The binder covers a largely hydrophobic surface on an SRPBCC family protein from Alphaproteobacteria, formed by strands, a helix and nearby loops. It is a 65-residue helical minibinder.

Target sequence: MAIIRVGTILNAPADRVFEEARKPRLLQFVAGGDFGGRLAFRPIDPLAFPETWEEREYRVMMLWRGFLPIGEQIIGMELPTPENGRYFVRDNGRSATISRWDHLITIEPTGDGRAAYEDRLDLDAGRLTPVIAAWAKGFYEHRQRRWARLVDAGFDYGA

Starting binder: QKRYPFNMSAEELMELAEEAVEDGEDDPDDTFEEIAERHPDLSPDQRQLLFFLLNYFYERRRRRR

Computed backbone of the complex, before any changes:
Amino acid sequence: MAIIRVGTILNAPADRVFEEARKPRLLQFVAGGDFGGRLAFRPIDPLAFPETWEEREYRVMMLWRGFLPIGEQIIGMELPTPENGRYFVRDNGRSATISRWDHLITIEPTGDGRAAYEDRLDLDAGRLTPVIAAWAKGFYEHRQRRWARLVDAGFDYGA
Amino acid sequence: QKRYPFNMSAEELMELAEEAVEDGEDDPDDTFEEIAERHPDLSPDQRQLLFFLLNYFYERRRRRR
């Protein structure tokens, strides 16, 4: 098993960041990119994502560059109660290749009106764990760069 | 399907990815796209494994430099 942690400071209040982090739309934006080898997620069950995550499993197809299927994933959405000034969003997921993809987002105020944002991943993919861990670190760095762009644009996804 | 050659094994995918990285360009996405075009019969799960393996071998090559 491997643990990856990647953190950044986002230029918005923590509760505003938490509001956005609870949306499937946010996932699609930060995991994606217009022309990169980034990922999109097509819902399979349920057939459409809700506007705000519900605590349940979502079966999805991962799409390389938004079009090429590269296998199914389970998003195991959990929304732990905020505590000690912190907000949480958890994807306790898996796929055929990855027996444990347990992703915890932690968001807390910095004291200057901004938010400290962290992605933590507990990963188990057997013999592939080091391979996927190296990729996952880059993936979360990419997500955080896109988070920062979205926040600095005033949460305007662009239409 | 478990019939050879329509059902490439994890070991065959590993060999394909390793050879492609040793001979290939510096961008793993270009290599992934090229292989996927040449092997349209790969399943989505096989493509996922190939994707992770290519990233692994590119990272390994990068660390040797």

All structures and binding changes here are computed, not measured. Every swap is in the binder and is made on the running best, initially the starting design.

## Trial 1: positions 44 and 53

Does binding go down after P44R+L53A? Yes, it is predicted to drop. P44, in the binder's third helix, rests on target P69 and I70 and forms a backbone hydrogen bond with target G71, while L53 grazes target V131. The variant has no reliable pose, so neither swap can be singled out.

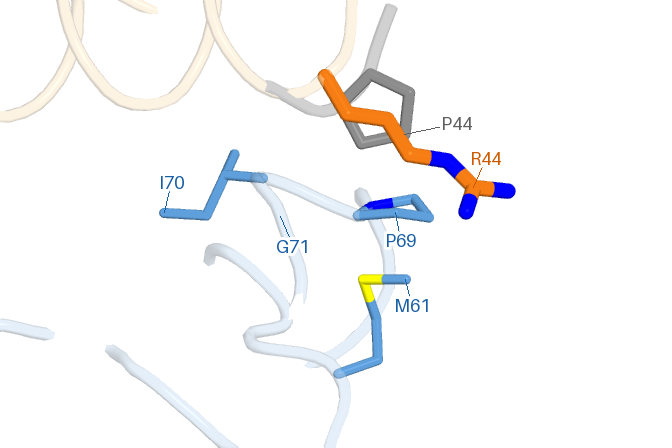
P44R near target M61, P69, I70 and G71, with the old side chain gray, the new one orange and target residues blue. Throughout, dashed lines are the polar contacts of just the one model drawn; the description keeps to bonds found in a majority of the models.

## Trial 2: positions 45 and 52

Is it true that D45K+F52A would impair recognition? True, and severely, in the prediction. Both sit in the third helix: D45 only skims the target, but F52 lies against target I98, I132 and W135. No dependable pose emerges. Losing the ring plausibly empties a hydrophobic site, though the charge reversal may also matter.

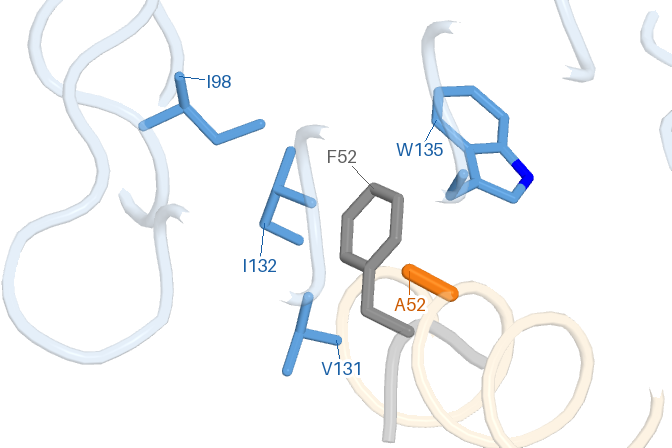
F52A beside target I98, V131, I132 and W135.

## Trial 3: positions 47 and 52

Should R47V+F52L be considered a downgrade? Yes, a large predicted downgrade, with no trustworthy pose. The binder's R47 lies along target L68 and I70 and hydrogen-bonds to the backbone of target P69. Valine lacks that reach and leucine is smaller than phenylalanine, so either swap could be responsible.

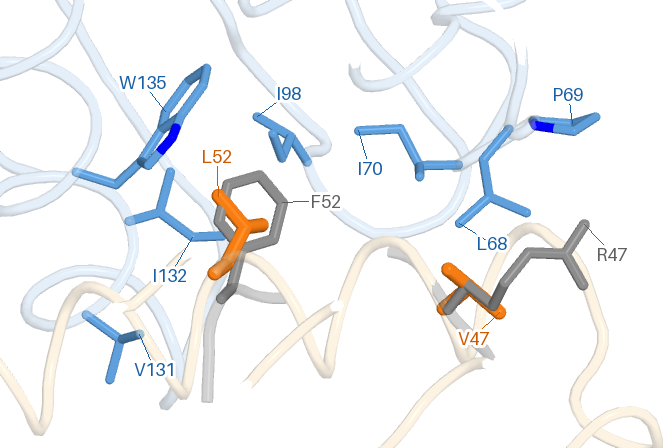
R47V and F52L among target L68, P69, I70, I98, V131, I132 and W135.

## Trial 4: position 52

Is the binder improved by F52E? It appears not; modelled binding worsens sharply and the pose becomes uncertain. This lone swap replaces the ring against target I98, I132 and W135 with a carboxylate, which is probably costly to bury among nonpolar neighbours.

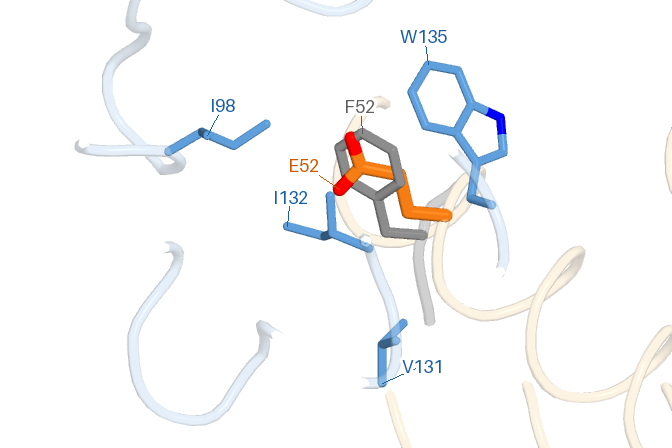
F52E beside target I98, V131, I132 and W135.

## Trial 5: position 11

Which way does binding move with E11D? Upward, in the prediction. E11, in the binder's first helix, has no consistent partner, whereas D11 forms a salt bridge with target R127. The charge is unchanged, so the shorter side chain probably positions it better. E11D joins the running best.

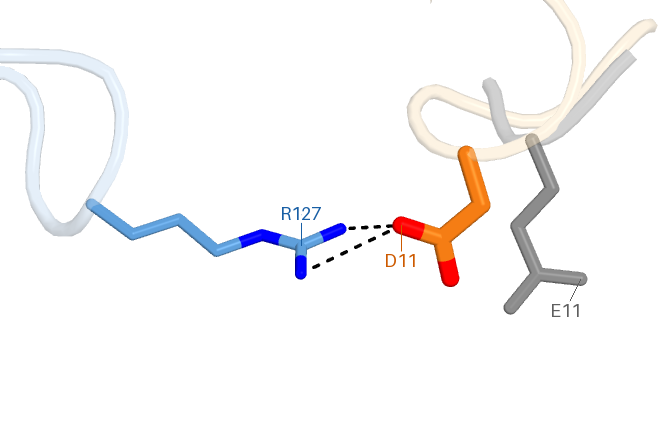
E11D near target R127.

## Trial 6: positions 45 and 51

How does D45E+F51H compare with the running best? Its predicted affinity falls short. Position 45 stays marginal. F51, in the third helix, touches target W64, I70 and W135, but histidine keeps only W135, adding a hydrogen bond to it. The binder's D29 also loses a salt bridge with target R65. The new bond may be poor compensation for lost hydrophobic contact.

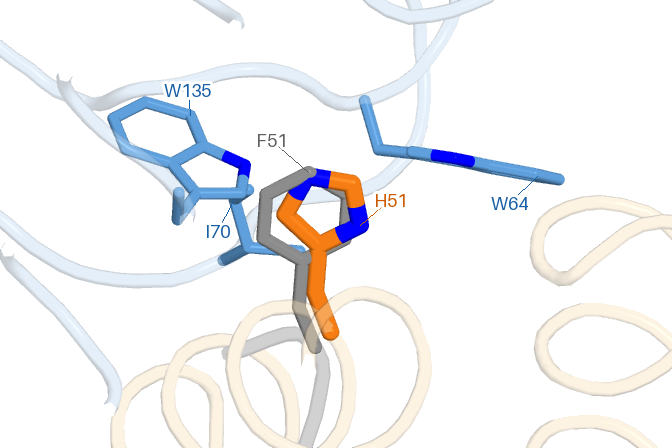
F51H with target W64, I70 and W135.

## Trial 7: position 49

After L49D, does binding fall? Yes, it is expected to fall steeply. L49, in the third helix, rests against target L128, and the variant finds no convincing pose. A short, charged side chain is likely a poor partner for that leucine.

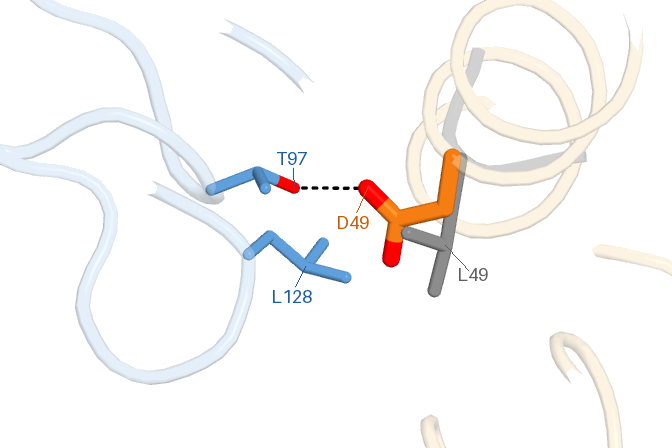
L49D near target T97 and L128.

## Trial 8: positions 44 and 56

Would P44R+Y56T impair recognition? Yes, the modelled loss is large, and no pose is reliable. Besides replacing the proline again, this removes the third-helix ring that leans on target V131. Both variants carrying P44R fare poorly, which makes it suspect, but it is never tested alone.

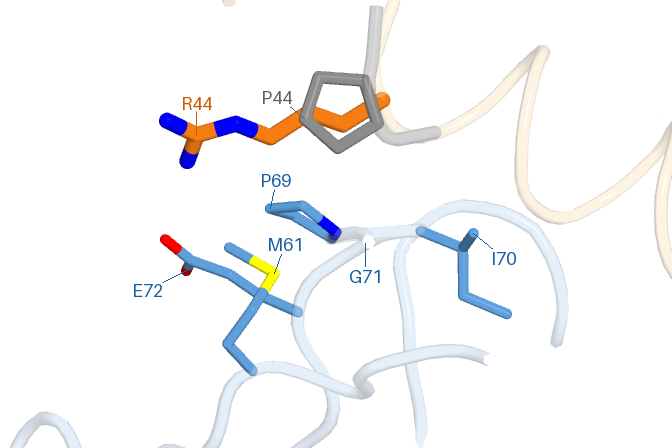
P44R near target M61, P69, I70, G71 and E72.

## Trial 9: position 47

Is R47Y a step down? No, it is predicted to be essentially a lateral move, and the running best stays. Tyrosine keeps arginine's contacts with target L68 and I70 but drops the hydrogen bond to target P69. This suggests that covering those side chains matters more than the charge or the bond.

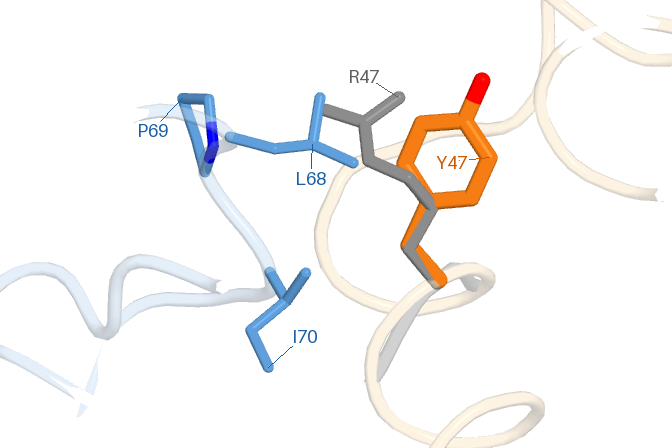
R47Y alongside target L68, P69 and I70.

## Trial 10: positions 29 and 44

Does D29A+P44Y improve the binder? It appears not; computed binding hardly changes, and neither swap is kept. In the second helix, A29 still touches target W64 and R65 but loses aspartate's hydrogen bond and salt bridge. Y44 lies on target M61 and G71 instead of P69 and I70. The binder's D27 now pairs with target R65, perhaps offsetting the losses.

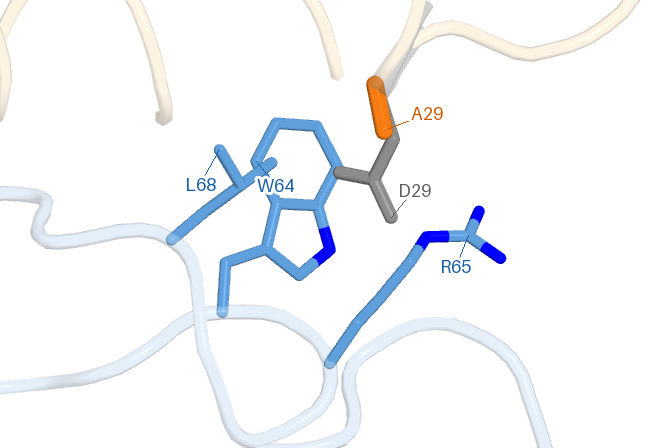
D29A with target W64, R65 and L68, the old binder laid onto the new pose.

## Trial 11: positions 14 and 32

In which direction does M14Y+F32W move binding? Downward, by prediction. Position 14, in the first helix, merely brushes the target either way. F32, in the second, meets target W64, L68 and I70, but tryptophan misses I70, and the binder's E33, P44 and R47 each lose a contact. The larger ring may disturb the fit, though M14Y could contribute.

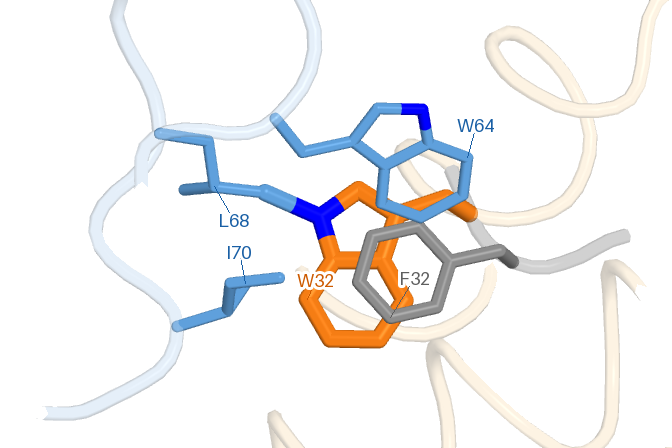
F32W against target W64, L68 and I70.

## Trial 12: positions 45 and 56

How does the affinity of D45N+Y56L compare? It is computed to fall below the running best. N45 skims the same target residues as aspartate, and L56 still meets target V131. The binder's P44 loses its contact with target P69 and its bond to G71, but the swapped residues' own contacts do not explain the decline.

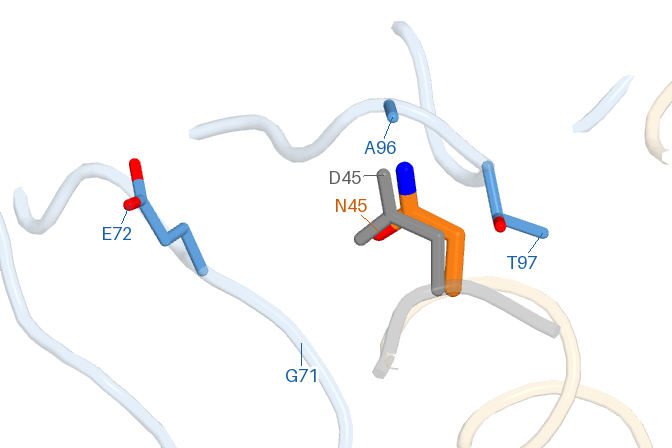
D45N near target G71, E72, A96 and T97.

## Trial 13: positions 10 and 25

Does binding drop with A10I+E25D? No, it is predicted to rise. In the first helix, A10 grazes target R127, and isoleucine also reaches target L128, though lightly. Loop position 25 has no stable contact either way, while the binder's F51 gains one with target G37. Added hydrophobic surface may help, but these small changes leave the cause unclear. Both swaps carry forward.

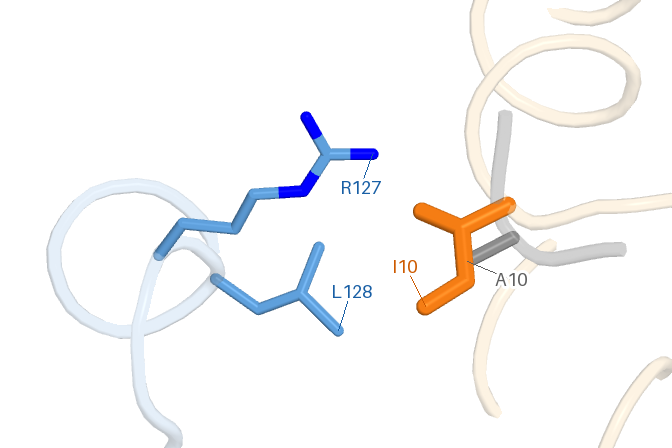
A10I near target R127 and L128.

## Trial 14: position 32

Would recognition suffer with F32L? Yes, greatly, in the model. Leucine keeps target W64 and L68 but loses I70, and the binder's D29 loses hydrogen bonds to target G37 and W64. A new salt bridge from binder D30 to target R65 does not rescue it. Like tryptophan, leucine seems unable to match phenylalanine's fit across all three hydrophobic partners.

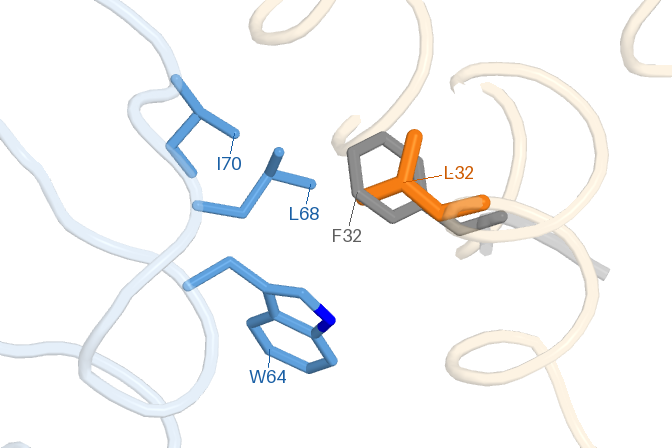
F32L against target W64, L68 and I70.

## Trial 15: positions 32 and 53

Does F32L+L53I count as a downgrade? Yes, a predicted downgrade, though milder than F32L alone. L32 again misses target I70. Position 53 trades target V131 for L128, and the binder's Q48 and L49 gain contacts with target T97. L53I may thus soften the loss, but neither swap is kept.

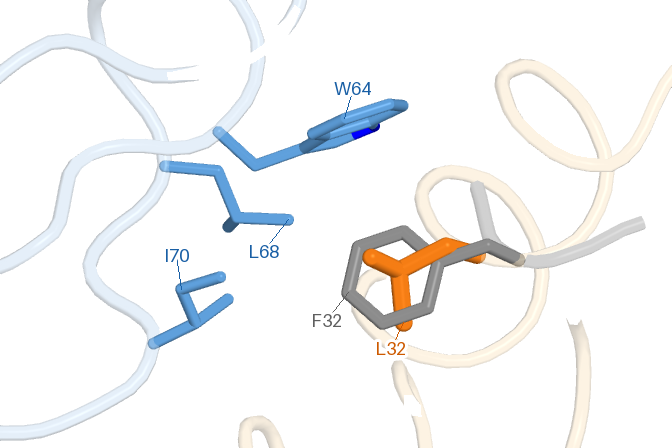
F32L beside target W64, L68 and I70.

## Trial 16: positions 10 and 49

Is the binder improved by I10L+L49I? It appears so; predicted binding strengthens. L10 settles against target R127 and L128, which isoleucine only brushed, while I49 preserves the contact with L128. Leucine's different branching may fit better at position 10, although neither swap is isolated. Both are kept.

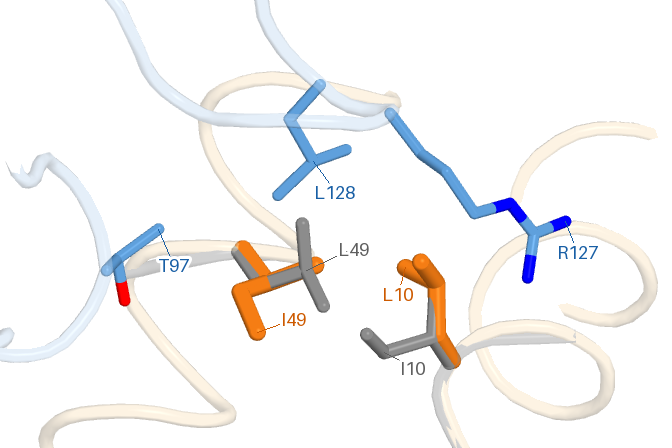
I10L and L49I with target T97, R127 and L128.

## What the target asks of a binder

The best design overall carries A10L+E11D+E25D+L49I. It is predicted to bind far better than the start, with a confidently modelled interface.

Final binder: QKRYPFNMSLDELMELAEEAVEDGDDDPDDTFEEIAERHPDLSPDQRQILFFLLNYFYERRRRRR

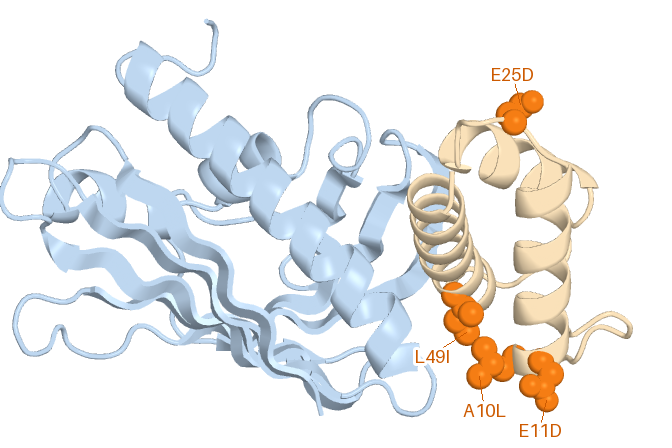
The final complex, target pale blue and binder pale orange, with side chains that differ from the start as orange spheres.

The predictions favor an aromatic core on the binder: F32 on target W64, L68 and I70, F51 on target W64, I70 and W135, and F52 on target I98, I132 and W135. Position 49 suits an aliphatic side chain against target L128, and position 47 accepts arginine or tyrosine across target L68 and I70. The binder's P44, Q48, L53, N55 and Y56 complete the third helix's footprint. On the first helix, aspartate at 11 is favored for pairing with target R127, with leucine at 10 the likely best neighbour among those tried.

The predictions disfavor acidic residues at binder positions 49 and 52, and leucine at 32. Evidence from paired swaps also counts, less firmly, against tryptophan at 32, arginine at 44, histidine at 51 and smaller side chains at 52 or 56. New polar bonds do not appear to repay lost contact with the hydrophobic core.